# A minibinder for a DUF5678 domain

The starting design is a 94-residue helical minibinder modelled against a DUF5678 domain-containing protein from unclassified Candidatus Bathyarchaeota. Its helix 4 lies along the target's first helix, while its helix 3 reaches a second helical patch and a nearby strand.

Target: METEMVRSLARDSKWLTENYEKIQNSGNKVVVIKNEEVILETEDYEEMLALLEERNEDPAFLVIEVVPPKDAAFIL

Starting design: SKKEKERLRKKLIKEAKEIFKEVKEALGMSDDEFEKLLSQFTAVVKHTKNIRQLQALLFLLLLFKTAVENGDKENLRNLIEIVENMYKRAKRSQ

In silico complex, binder last:
């Protein structure tokens, strides 16, 4: 069970790396990846956790990324 | 808080050194491979600003430790790949 979960995490982490620029351009700050797709995008981490709980999703084995917007990087 | 984050970063780096030595032995890693893993994880820790994400890195170290204890080499290789991908994304966000 843990081996399968970690294997899925590795696949989703790689997928996020390969698609990072597309996700960064969406303007959302917190993204959740499951099975090689974005299942949730929120502006803040606590909102993301509340929505995952509502959906009965366990965050321990999901790829979760805090993504700064590209425009914010130019301003700073 | 800023103090809590810095305490967490120091804890992460200290524990990573100990755990990754065990990973090195379990997989028969070269010194270069070990130093790469440790360097990548350390860079991820230093660039992580969110305290919840720092806590998630502690859980990641627990997954490494558990895989070592279970002799689960496939899990160890997948966990190393996760660190490598986190490092790549951290560099892109700089």
């Amino acid at each position: 069970m843990e081996t399968e979960m970690v294997r899925s995490l590795a696949r989703d982490s790689k997928w996020l790396t390969e698609n990072y620029e597309k996700i960064q351009n969406s303007g959302n700050k917190v993204v959740v990846i499951k099975n090689e797709e974005v299942i949730l995008e929120t502006e803040d981490y606590e909102e993301m956790l509340a929505l995952l709980e509502e959906r009965n999703e366990d965050p321990a084995f999901l790829v979760i990324e805090v993504v700064p917007p590209k425009d914010a990087a130019f301003i700073l | 808080s800023k103090k809590e984050k810095e305490r967490l970063r120091k804890k992460l780096i200290k524990e990573a050194k100990e755990i990754f030595k065990e990973v090195k032995e379990a997989l028969g890693m070269s010194d270069d491979e070990f130093e790469k893993l440790l360097s990548q994880f350390t860079a991820v820790v230093k660039h992580t600003k969110n305290i919840r994400q720092l806590q998630a890195l502690l859980f990641l170290l627990l997954l490494f430790k558990t895989a070592v204890e279970n002799g689960d080499k496939e899990n160890l290789r997948n966990l190393i790949e996760i660190v490598e991908n986190m490092y790549k994304r951290a560099k892109r966000s700089q």

All structures and outcomes here come from a model, and none has been checked by experiment. Each mutant is built on the incumbent, the best design so far, and compared with it. Replacements are always in the binder.

## Helix 4 and its neighbours

What does E74H + N75L do in helix 4?

Prediction: The mutant is far less likely to bind, by the model. Originally, E74 forms a salt bridge with target R7, and N75 rests against target T3 and V6. No reliable pose emerges for the mutant, and the effects of the two replacements cannot be separated.

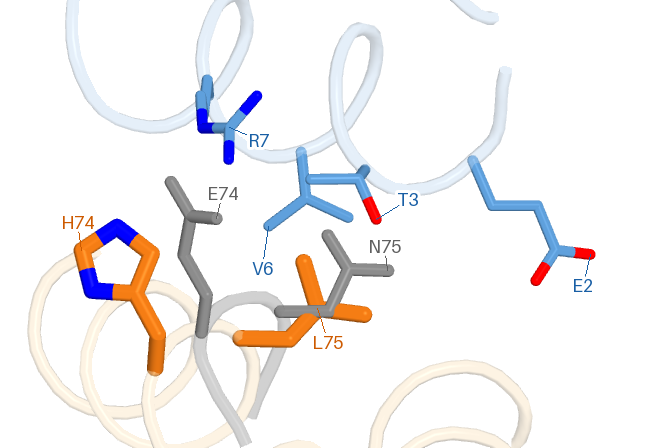
E74H + N75L near target T3, V6 and R7, with old side chains gray, new ones orange and target residues blue. Only one of the repeated predictions is pictured each time, with dashes for its possible hydrogen bonds; only those that persist from model to model count as bonds in the text.

How does L63F + E74I, spanning helices 3 and 4, compare?

Prediction: It comes out far behind. Where L63 grazed target V6, F63 meets target M5. I74 gives up the salt bridge to target R7, and the binder shifts. The larger ring, the lost charge or both could be responsible.

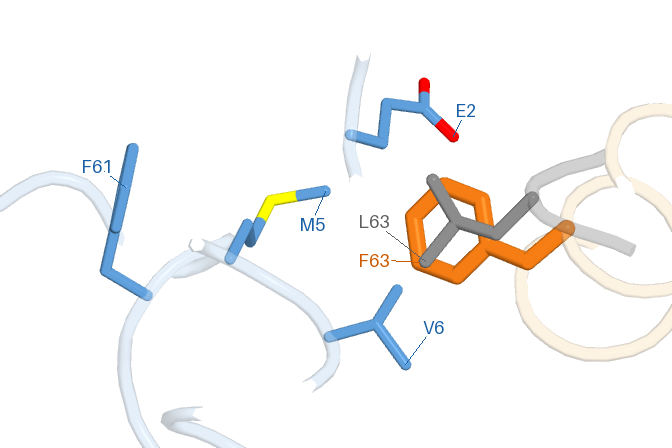
L63F beside target M5, V6 and F61.

What follows from R92Y, near the end of helix 4?

Prediction: Predicted binding is essentially unchanged. Y92 keeps arginine's contact with target Y20 but loses those with target T17, including a backbone hydrogen bond. Binder S93 now also touches that tyrosine, perhaps compensating.

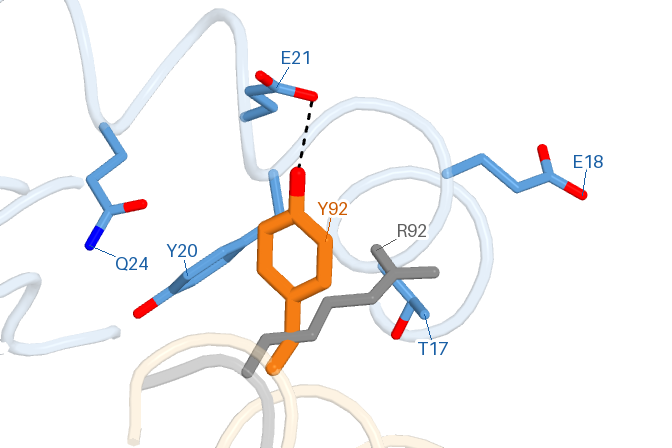
R92Y with target T17 and Y20.

And R89F, one turn earlier?

Prediction: This replacement is predicted to destabilize the complex greatly. R89 hydrogen-bonds to target S13 and T17, lies against target L16 and Y20, and pairs with target E65. Phenylalanine offers bulk without the charge or hydrogen-bond donors, which may be why the model finds no dependable pose.

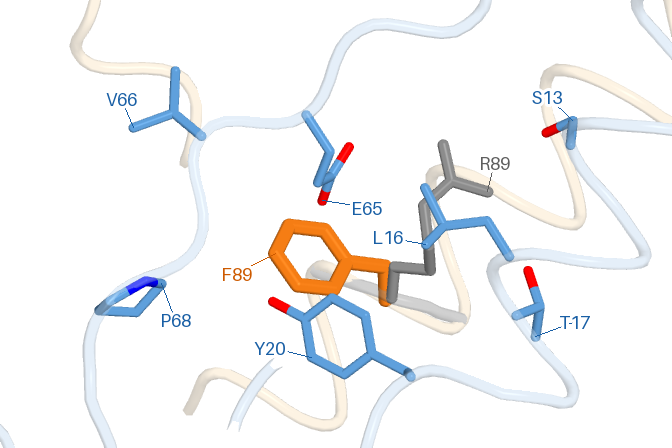
R89F, overlaid on the incumbent's pose, among target S13, T17, Y20 and E65.

How does T66K in helix 3 fare?

Prediction: It comes out level with the incumbent. T66 only brushes target E2, whereas lysine forms a salt bridge with it. A charge pair at the interface's edge may gain little because water competes for both partners.

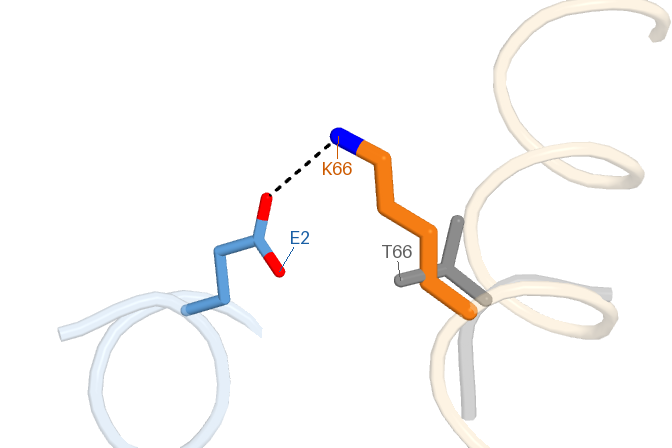
T66K next to target E2.

What happens with R89Q?

Prediction: Predicted binding is sharply reduced. Arginine's network around target S13, T17 and E65 disappears, and Q89 lies by target L9 and A60 in a different pose. Glutamine can hydrogen-bond, so the site appears to need arginine's reach or charge as well.

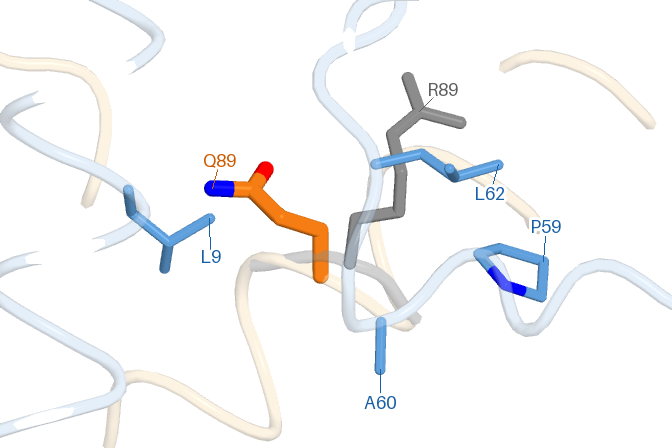
R89Q near target L9, P59 and A60, with the incumbent overlaid on the mutant's pose.

## Along helix 3

Where does R52N + E74Y leave the design?

Prediction: The mutant is about as likely to bind, by the model. N52 keeps contact with target Y45 but loses target L49 and the salt bridge to target E46. Y74 has no lasting partner. Meanwhile, binder N50 reaches target V66 and binder F59 reaches target M5. The salt bridge from binder E74 to target R7 therefore seems dispensable, at least in this combination.

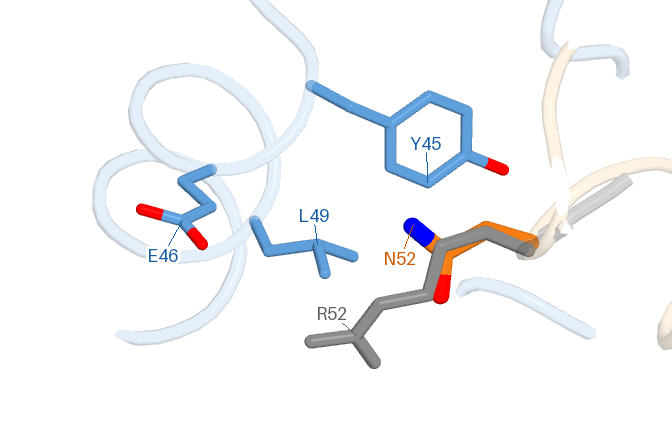
R52N beside target Y45, E46 and L49.

What is the effect of F59Y + E74Q?

Prediction: The pair falls far behind in the prediction. In the incumbent, F59 touches target F61 and E74 pairs with target R7, but the mutant has no convincing pose. These contacts do not explain why such modest replacements cost so much.

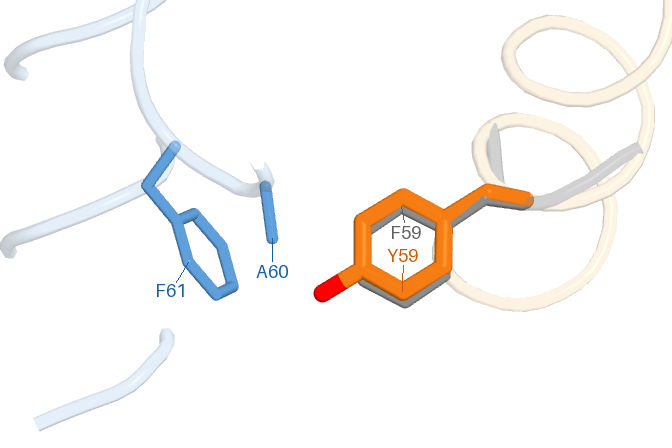
F59Y, overlaid on the incumbent's pose, near target A60 and F61.

What about L63T?

Prediction: Predicted binding stays about the same. Threonine trades leucine's glancing contact with target V6 for one with target M1, suggesting that this position does not need a large hydrophobic side chain.

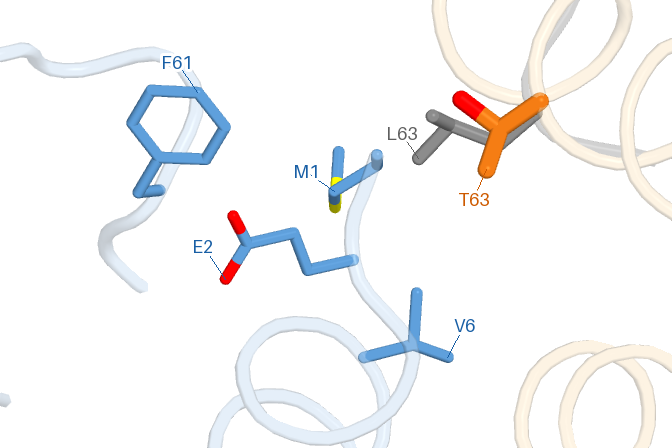
L63T near target M1, E2 and V6.

## Facing the target's first helix

How does N75D + R92M compare with the incumbent?

Prediction: It comes out ahead and becomes the new incumbent. D75 keeps asparagine's contacts with target T3 and V6 and adds a hydrogen bond to that threonine, a role that suits a carboxylate. M92 lets go of target T17 but stays against target Y20, which binder S93 now touches too. R92Y changed these contacts similarly without a gain, hinting that D75 helps, though neither replacement is tested alone.

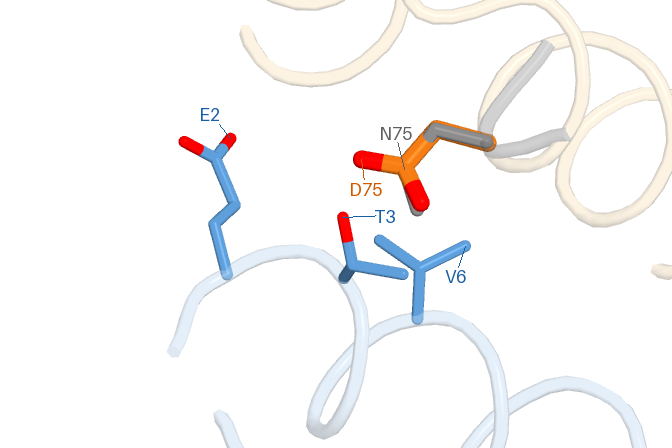
N75D with target E2, T3 and V6.

What does R89F do on this background?

Prediction: By the model, binding again becomes far less likely. The hydrogen bonds to target S13 and T17 and the salt bridge to target E65 are beyond a phenyl ring, and no trustworthy pose results. The carried replacements evidently cannot make up for the arginine.

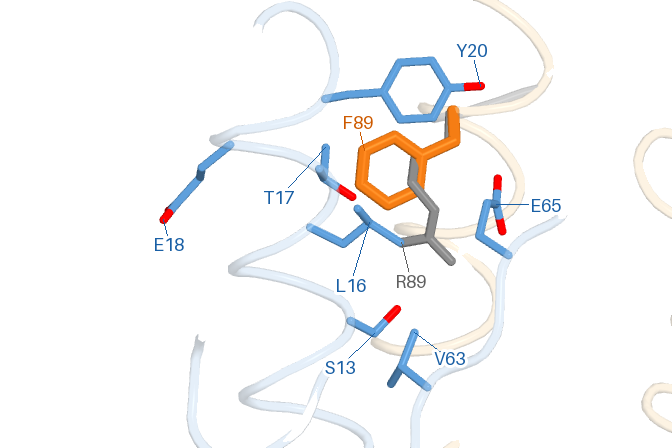
R89F, overlaid on the incumbent's pose, among target S13, L16, T17 and E65.

How does L63E + E74D fare?

Prediction: Together they are predicted to destabilize the complex severely. In this incumbent, L63 touches target M5 and E74 pairs with target R7, while the mutant cannot be placed with confidence. A charge beside methionine may be costly, or the shorter aspartate may fit poorly.

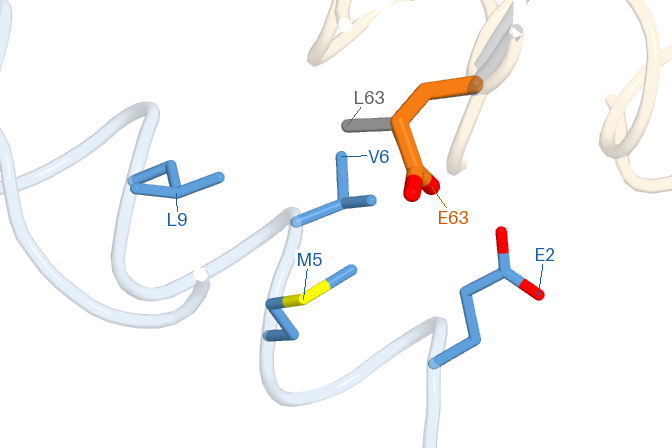
L63E, overlaid on the incumbent's pose, near target M5, V6 and L9.

What comes of N78F, in the middle of helix 4?

Prediction: Predicted binding is largely unchanged. Asparagine touches target A10, and phenylalanine extends that contact to target V6 and R7. Covering more surface brings no evident benefit here.

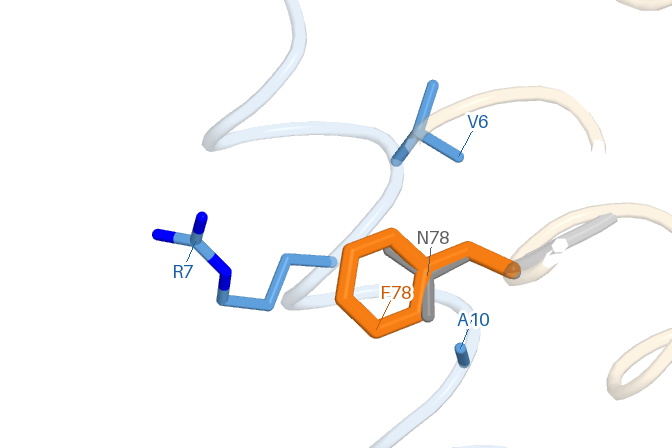
N78F against target V6, R7 and A10.

And N78Y?

Prediction: This mutant also draws level. Tyrosine spreads from target A10 to V6 and R7 just as phenylalanine does, and its hydroxyl adds no hydrogen bond to the target. The site seems to accommodate a ring without needing one.

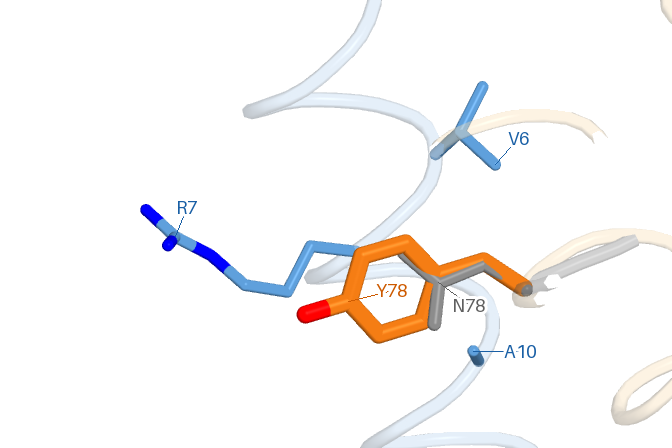
N78Y against target V6, R7 and A10.

## The target's strand and its surroundings

What does A56R do in helix 3?

Prediction: Predicted binding is improved, and this mutant takes over as the incumbent, retaining N75D + R92M. Alanine has no stable contact with the target. Arginine reaches across to hydrogen-bond with the backbone of target P59 and L62 and lies against target I64. Binder Q53 also gains a hydrogen bond to target Y45. The likely advantage is a long side chain whose tip donates to backbone carbonyls while its stem covers hydrophobic surface.

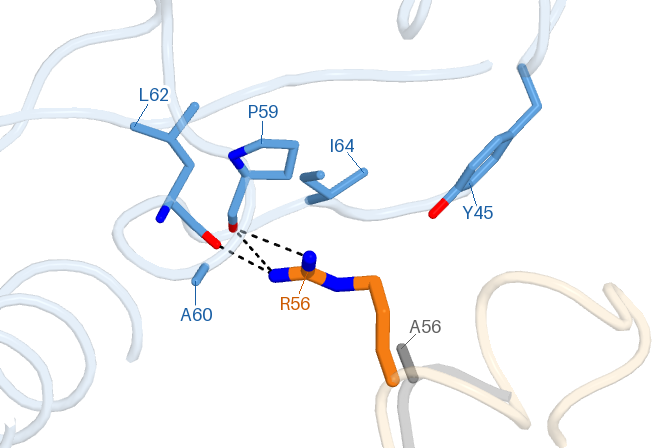
A56R with target P59, L62 and I64.

Where does F59D + I82L stand?

Prediction: It is about even with the incumbent. D59 abandons the ring's contacts with target M5 and A60, while L82 keeps target L9 but loses target A10. The ring at binder position 59 thus appears optional in this design.

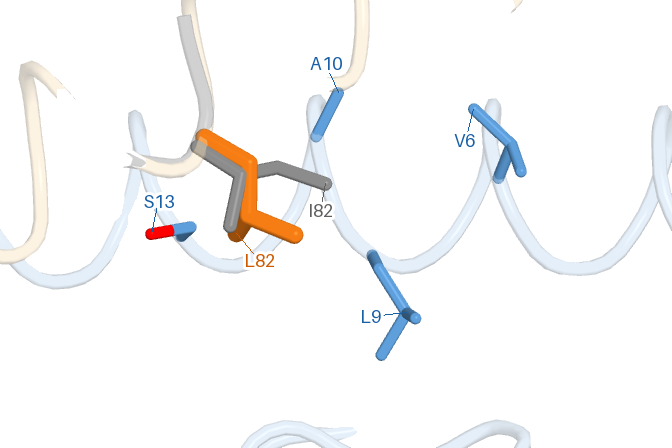
I82L beside target L9 and A10.

What is the result of R52I + S93T?

Prediction: The model finds binding about equally likely. I52 keeps target Y45 while giving up target E46 and L49. T93 touches target Y20 and P68 as serine did, and binder N85 gains a backbone hydrogen bond to target T17. As with R52N, the salt bridge to target E46 seems expendable.

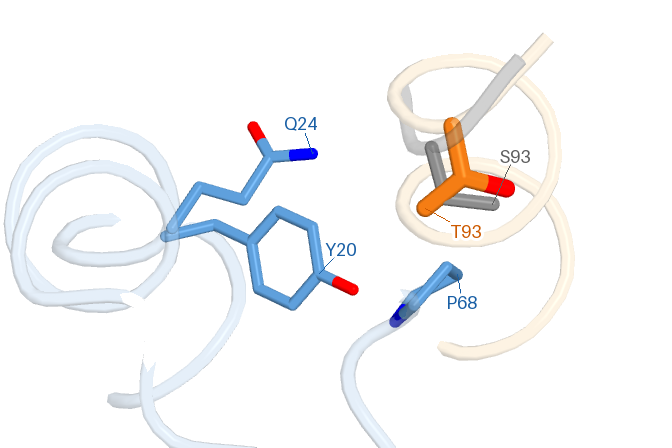
S93T near target Y20 and P68.

How does E74R + R89P compare?

Prediction: It comes out far behind. R74 puts a positive charge near target R7, in place of a salt bridge. P89 loses the network around target S13, T17 and E65, and binder M92 and S93 detach from the target. Repulsion, the missing arginine and proline's tendency to break helices could all contribute.

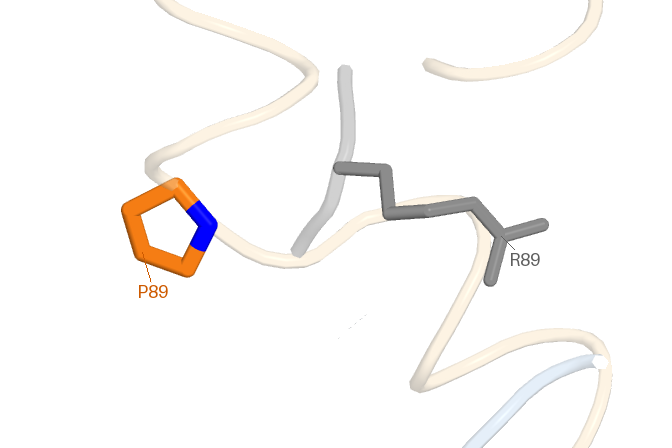
R89P, with the incumbent overlaid on the mutant's pose.

## What the target wants from a binder

The best design carries A56R + N75D + R92M. It comes out far ahead of the start in the prediction, with a confidently modelled interface.

Final design: SKKEKERLRKKLIKEAKEIFKEVKEALGMSDDEFEKLLSQFTAVVKHTKNIRQLQRLLFLLLLFKTAVENGDKEDLRNLIEIVENMYKRAKMSQ

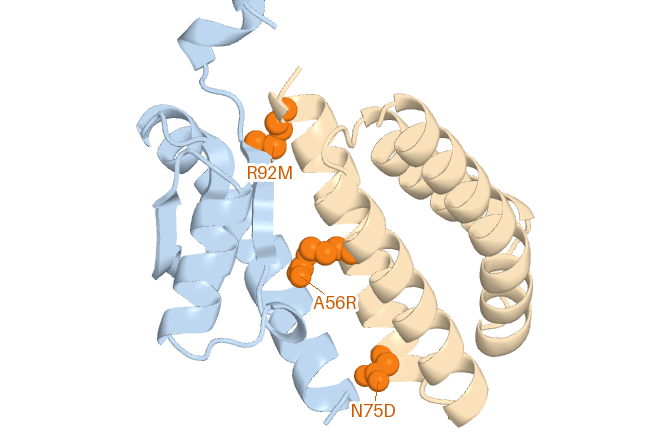
The final complex, with the target pale blue, the binder pale orange and side chains that differ from the start as orange spheres.

The predictions favor arginine at binder position 89, linking target S13 and T17 to target E65, and another at 56, reaching the backbone of target P59 and L62. They also favor, as a pair, aspartate at 75 against target T3 and methionine at 92 against target Y20. Between these, binder L79 and I82 cover target V6, L9 and A10, while binder Q53 engages target Y45 and I64. Binder L79 and Q53 are never varied, so their importance is untested.

Binder positions 52, 66, 78 and 93 accept the alternatives tried without predicted gain. The predictions argue most clearly against replacing binder R89. They also counsel keeping binder E74: most mutants that alter it fall far behind, although each carries another replacement and the one with tyrosine holds level.